# Nanobody design against a cellobiose-specific IIB component

The target was the PTS system cellobiose-specific IIB component from Thermoactinomycetaceae.

Target sequence: MSKPIRLLILCSMGMTSGILCKKVTDAAVHRRIQLVAEASGVAHFRFKAKEADAVLLEPQVRHLIKELGPIAIQHHIPLEPIDPVAFATMNGEKVLNQVLSMLRRHAAEQWDS

Starting nanobody, numbered sequentially along the chain: QVQLVESGGGLVQAGGSLRLSCAASESISSFNAIGWFRQAPGPEREFVATINIRIDGTYYRNSVKGRFTISRDNAKNTVYLQMNNMKPEDTAVYYCAAGDKFRLNRAEDYEYWGQGTQVTVSS

Structure prediction before any mutation:
């Protein structure tokens, strides 16, 4: 049985985060990609990071990237701010494309330099 | 309990070709990554190629790009490694590996491993 991609969206606990999670999930269903999106406050990130495959920061918490980045590195997961246009328009497809691009870049790490 | 069984190894002349197979005891879609590592004499298994199932991508070590092709047959639960224009430095035991992580080039992120198949390239 295939496990879903686990997307964690870090937020300041607004209703917008739930709507965005649903729009990303709906876009994934349309493309037949198994994905679960969850919104969470920054305070819970240390406990939730180990179960996430990718992390997105909403604009309201983007300033915390220097604090949150090392946690993501420790767990070997990519972390980025959400594309601001995709967030402003609640564009689930564009956010999904960002997540897939993050995972592809992370997967393409090379070590013969 | 997941089992991976490699086949198709052997001796080949430099410039020749071999195709390796990895048969899985479960559906390939139950993994995120399935692919190949190799070990020459030495301590570490070297990444060769992998398929990322969930994001539908193929990834290769730079030294094999253009020579090796990874593919799959979901109906047979099998992953293939087509190795062309082989070189003596490709000589190794080749291992099939599968796992759930998205970092694909680290052996430590793969949970399931086959027993290995010897590939020897003579000059």

All structures and binding changes here were computed, not measured, and reflect how a structure prediction model judged each variant's interface.

## The binder's three CDRs

Trial 1 substituted S to I at position 30 in CDR1 and Y to I at position 59 in CDR2, and was predicted to diminish binding. Neither the starting design nor this variant could be placed reliably on the target, so no contacts explained the difference.

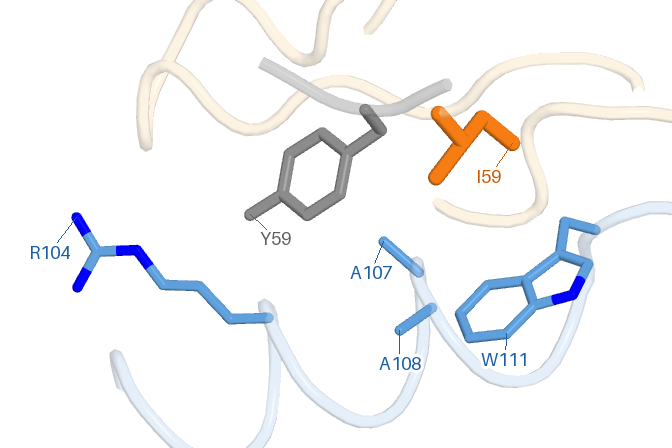
Y to I at position 59 near target R104, A107, A108 and W111, with the old side chain gray, the new one orange and target residues blue. Only one of the repeated predictions is pictured each time, with dashes for its possible hydrogen bonds; the discussion ignores those that don't recur across predictions.

Trial 2 paired I to N at position 55 in CDR2 with R to K at position 103 in CDR3. Predicted binding diminished. The placement remained uncertain, and the starting design stayed the running best.

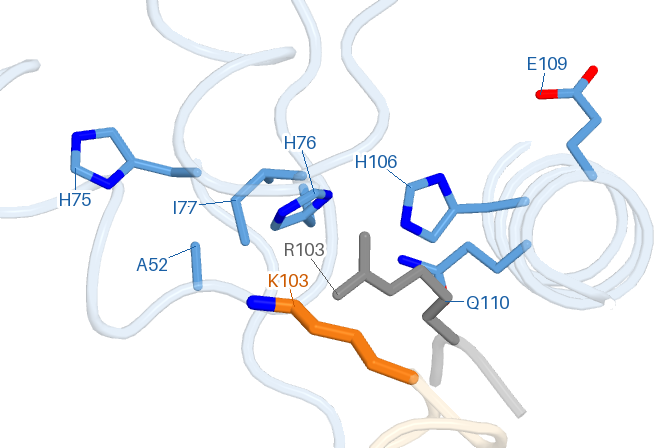
R to K at position 103, with target residues including H76, H106 and Q110.

In trial 3, F to L at position 31 in CDR1 was predicted to boost binding and was carried forward. The binder now had a credible placement, although its L31 made no consistent contact with the target. The smaller side chain may have acted indirectly, through the shape of the loop.

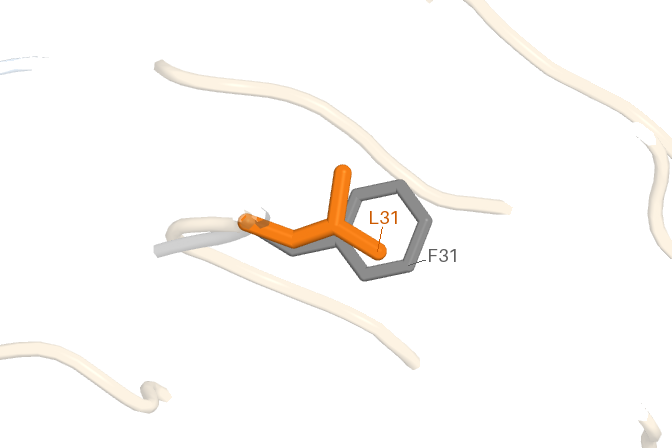
F to L at position 31, with no target residue close enough to be drawn.

## The target's C-terminal helix and tail

Trial 4, Y to A at position 59 with L to F at position 104 in CDR3, diminished binding in the prediction. The binder's Y59 had rested against target A107, A108 and W111, while its L104 had only grazed target A107 and Q110. The variant had no dependable placement, perhaps from losing the ring at 59, adding bulk at 104, or both.

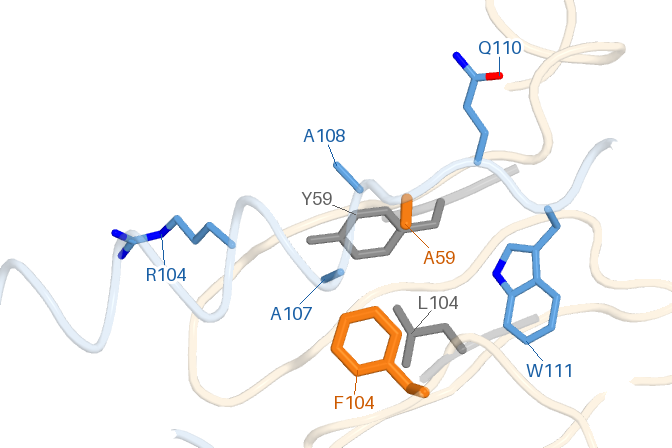
Y to A at position 59 and L to F at position 104, with target A107, A108, Q110 and W111.

Trial 5 made the single substitution Y to K at position 59, which was predicted to diminish binding. The placement again became uncertain. A flexible, charged lysine probably covered the target's two alanines and tryptophan less well than a flat aromatic ring.

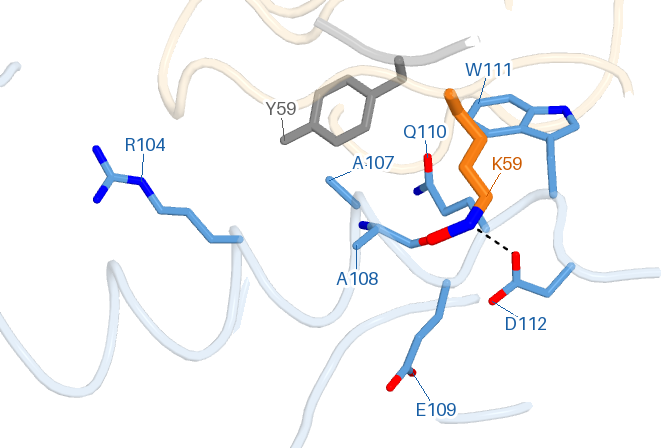
Y to K at position 59, with target residues including A107, A108 and W111.

With I to V at position 55 and N to S at position 105 in CDR3, trial 6 was predicted to diminish binding sharply. The binder's I55 had nestled against target L103 and R104, its backbone hydrogen bonding to R104. Its N105 had touched target Q110 and hydrogen bonded to that residue's backbone. Both side chains became shorter, and the model could no longer settle on a placement.

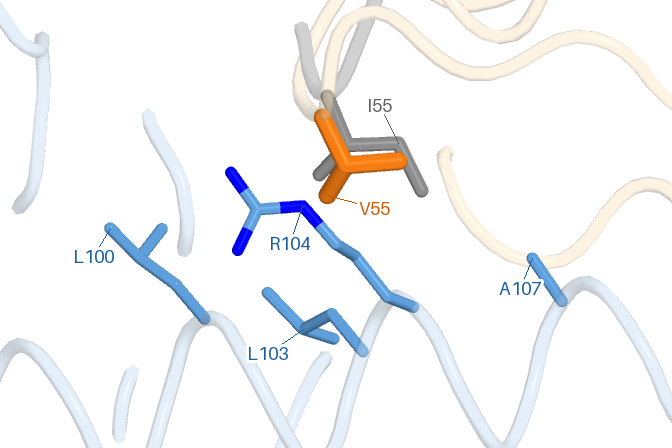
I to V at position 55, with target L100, L103, R104 and A107.

Trial 7 combined L to A at position 104 with A to P at position 107, both in CDR3. The pair was predicted to boost binding greatly and entered the running best. Where leucine had only skimmed the target, the binder's A104 formed a backbone-to-backbone hydrogen bond with target A107. Binder R103 gained contact with target H106, and the backbone of binder S29 bonded to target S2, though framework residue F47 left target W111.

Like the alanine before it, the binder's P107 had no lasting target contact. A small residue at 104 may have let the loop approach the helix, and proline may have stiffened it, but the two effects were not separated.

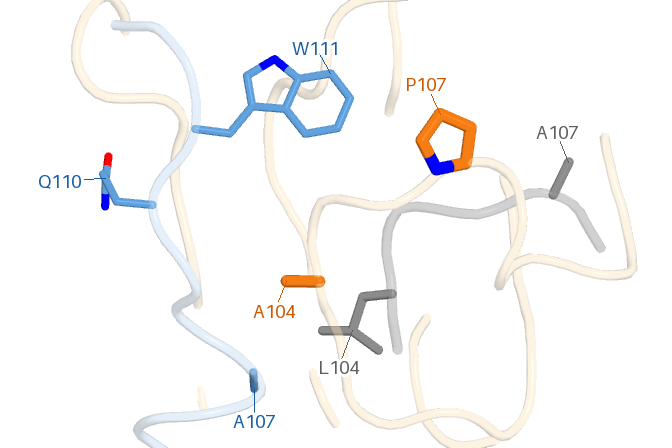
L to A at position 104 and A to P at position 107, with target A107, Q110 and W111.

Trial 8 reversed one of these, A to L at position 104, and added R to K at position 106 in CDR3. The predicted effect was to diminish binding. Leucine touched target A107 without the backbone bond, and lysine lost the arginine's contact with target W111. Binder R103 also left target H106, and binder S29 and N105 lost hydrogen bonds, despite new contacts at target S2 and K3. This fitted the idea that bulk at 104 held the loop away.

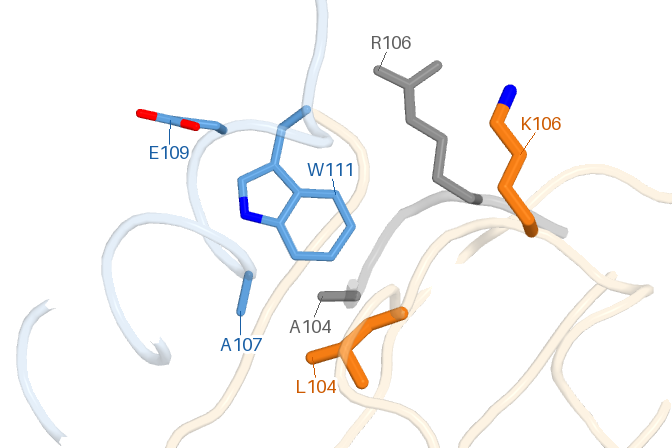
R to K at position 106 and A to L at position 104, with target A107, E109 and W111.

## CDR3 around target D53, H76 and W111

In trial 9, F to L at position 102 in CDR3 and P to E at position 107 were predicted to diminish binding. The binder's F102 had spanned target D53 and L103, whereas leucine reached only D53, and the new glutamate just brushed target W111. The binder shifted, bringing its F47, T50 and Y59 against W111 while its R103 left target H76 and H106 and its D100 lost a salt bridge to target K3. Extra contact with the tail apparently did not compensate.

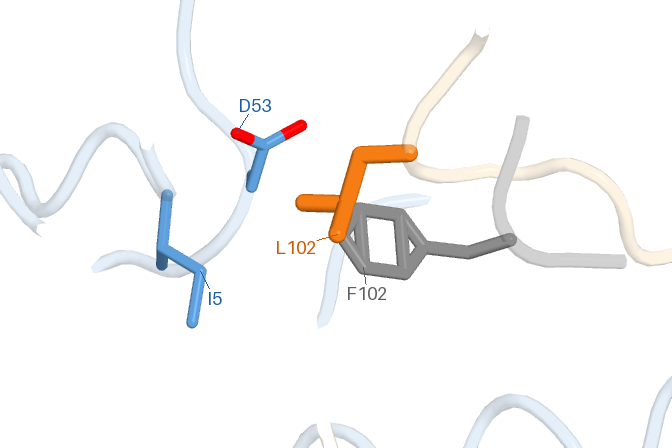
F to L at position 102 beside target I5 and D53, with the old binder laid onto the new pose.

Predicted binding diminished steeply in trial 10, which made R to K at position 103 and N to K at position 105. The binder's R103 had lain against target H76 and H106 and hydrogen bonded to H76, while its N105 had bonded to the backbone of target E109. No reliable placement survived. Lysine keeps arginine's charge but lacks its flat guanidinium group, which may have suited the histidine rings.

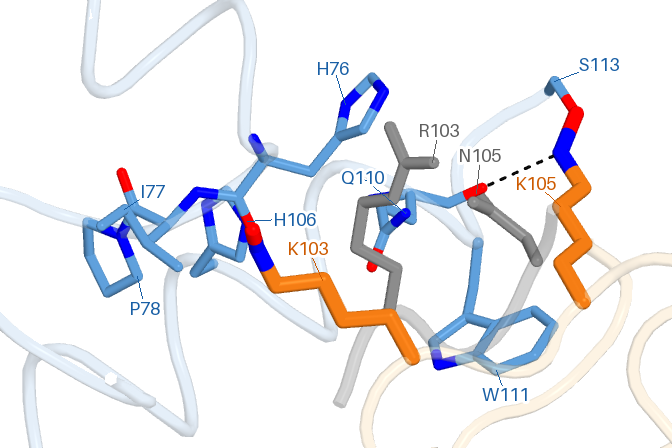
R to K at position 103 and N to K at position 105, with target residues including H76, H106, Q110 and W111.

Trial 11 introduced F to T at position 102 and N to D at position 105, and was predicted to diminish binding markedly. The placement became uncertain. Threonine was probably too short to span target D53 and L103, and aspartate lacked the amide donor that could bond to the backbone of target E109. Either could have contributed.

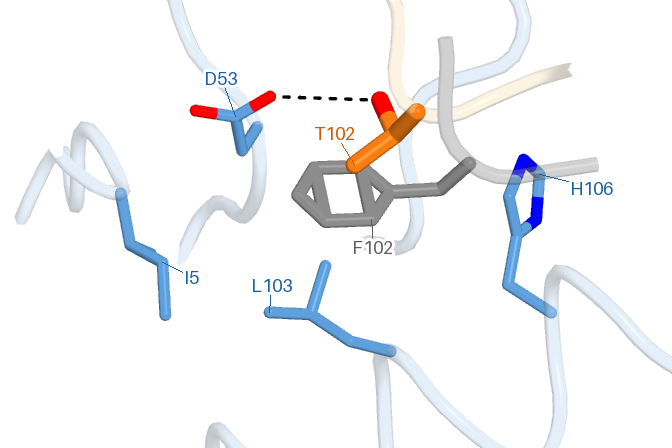
F to T at position 102, with target I5, D53, L103 and H106.

For trial 12, R to S at position 103 and A to G at position 104, the prediction was greatly diminished binding. Serine made only glancing contact with target H76, H106 and Q110, and glycine lost the backbone bond to target A107. Binder R106 took over hydrogen bonding to H76, apparently without making up the loss. Glycine's flexibility may also have loosened the loop.

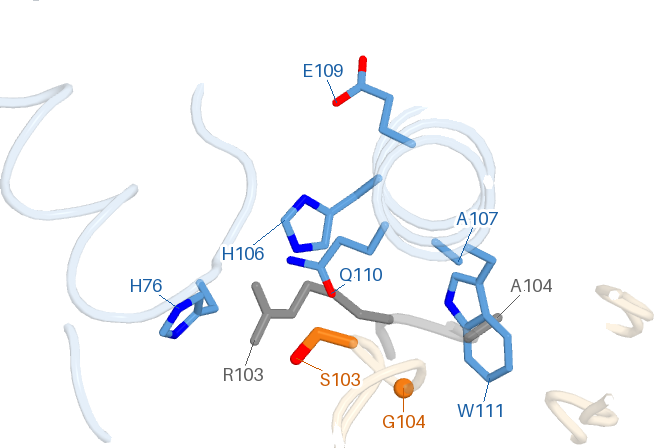
R to S at position 103 and A to G at position 104, with target residues including H76, H106, A107 and Q110.

Trial 13 substituted N to G at position 105 and R to V at position 106. Together they were predicted to boost binding, and both were kept. Glycine gave up the bond to target E109 and only grazed target W111, while valine lost the arginine's contact with W111. Binder F47 returned to that tryptophan, and binder R54 exchanged a bond to the backbone of target K3 for a salt bridge with target D53. Binder S29 lost its bond to target S2.

The old contacts at 105 and 106 were therefore dispensable in this combination. Glycine may have allowed a loop conformation that serine, lysine and aspartate did not.

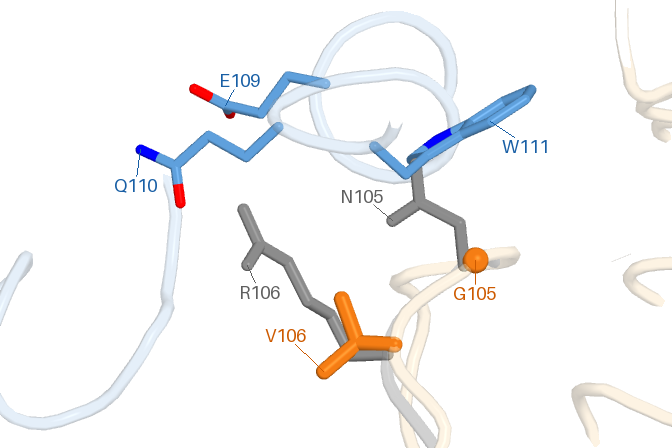
N to G at position 105 and R to V at position 106, with target E109, Q110 and W111.

## The target's N-terminus and the face around L103

Trial 14 made S to L at position 29 in CDR1 and D to Q at position 100 in CDR3, boosting predicted binding, and became the running best. Serine had only skirted target M1, S2 and K3, whereas leucine settled against M1. Glutamine gave up the salt bridge to K3 and scarcely reached it. The new hydrophobic contact may have outweighed an exposed charge pair, though neither substitution was tested alone.

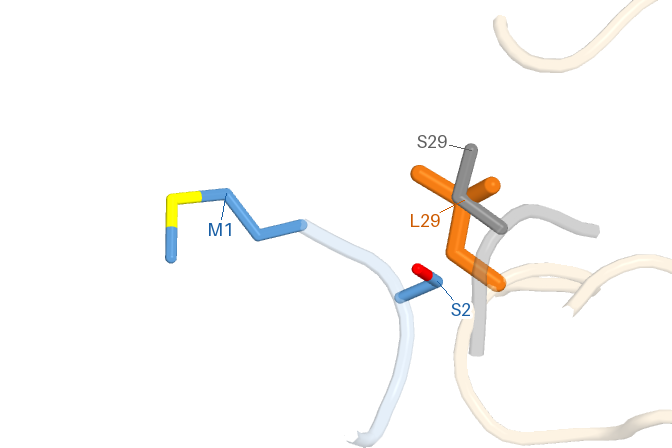
S to L at position 29, with target M1 and S2.

Y to F at position 59 and F to Y at position 102 came together in trial 15, which was predicted to boost binding and was carried forward. The binder's F59 still covered target A107 and A108, suggesting that the ring mattered more there than the hydroxyl. Its Y102 retained contact with target D53 and L103 and added a hydrogen bond to D53, while its R54 lost the salt bridge to that aspartate. The new bond was a plausible source of the gain, but was not isolated.

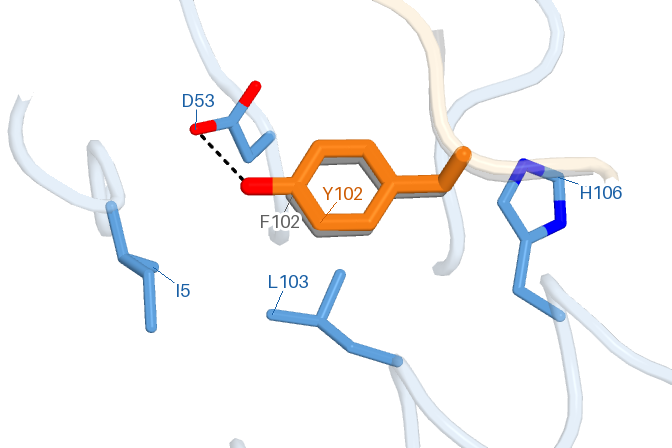
F to Y at position 102, with target I5, D53, L103 and H106.

Trial 16, S to I at position 30 with I to A at position 55, was predicted to diminish binding substantially. Binder position 30 stayed at the fringe of target K3, and A55 kept both the contacts with target L103 and R104 and the backbone bond. Binder R54 moved from target K3 to D53, and binder D56 and Y102 gained contacts. These changes did not explain so large a drop, although alanine presumably buried less surface than isoleucine.

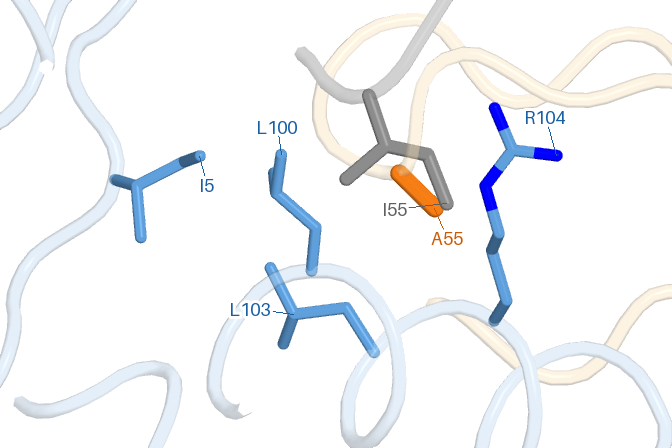
I to A at position 55, with target I5, L100, L103 and R104.

Trial 17 joined I to L at position 55 with R to K at position 103, and predicted binding diminished sharply. These residues had engaged target L103 and R104 and target H76 and H106, respectively, and without them the placement was unreliable. Both substitutions were conservative, suggesting that side-chain shape mattered at one position or both.

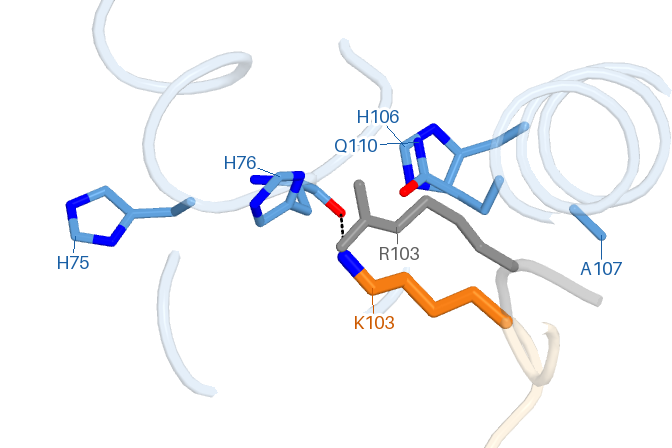
R to K at position 103, with target residues including H76, H106 and A107.

## What the target wants from a binder

The overall best design came from trial 15. It had a confidently modelled interface and was predicted to bind far better than the start.

Final sequence: QVQLVESGGGLVQAGGSLRLSCAASESILSLNAIGWFRQAPGPEREFVATINIRIDGTFYRNSVKGRFTISRDNAKNTVYLQMNNMKPEDTAVYYCAAGQKYRAGVPEDYEYWGQGTQVTVSS

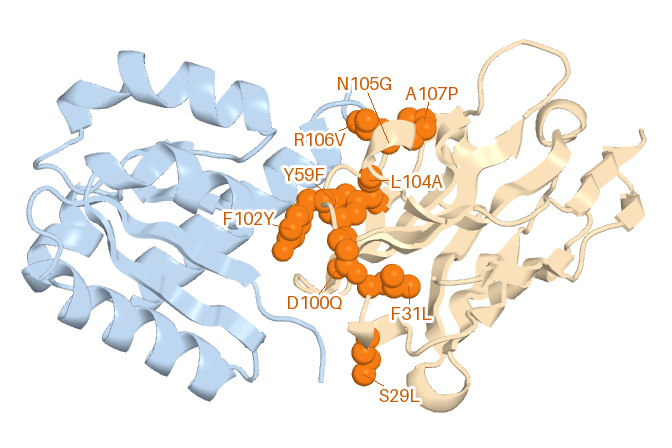
The final complex, with the target pale blue, the binder pale orange and side chains that differ from the start as orange spheres.

The predictions favored a binder that covered the target's C-terminal helix and reached the neighboring D53 and H76. In CDR2, they favored isoleucine at 55 against target L103 and R104, and an aromatic ring at 59 over target A107 and A108. In CDR3, they favored tyrosine at 102 for target D53 and L103, arginine at 103 for target H76 and H106, and alanine at 104, its backbone bonded to target A107. Binder R54 against target K3 and binder F47 against target W111 completed the interface.

Binder L31, P107, G105 and V106 had little or no direct contact and may have helped by shaping the loops. Binder L29 and Q100 were favored as a pair.

The predictions disfavored nonaromatic residues at binder positions 59 and 102, bulky residues or glycine at 104, and every replacement tried for I55 or R103, even conservative ones. Most of that evidence came from paired substitutions, so the individual preferences remained inferences.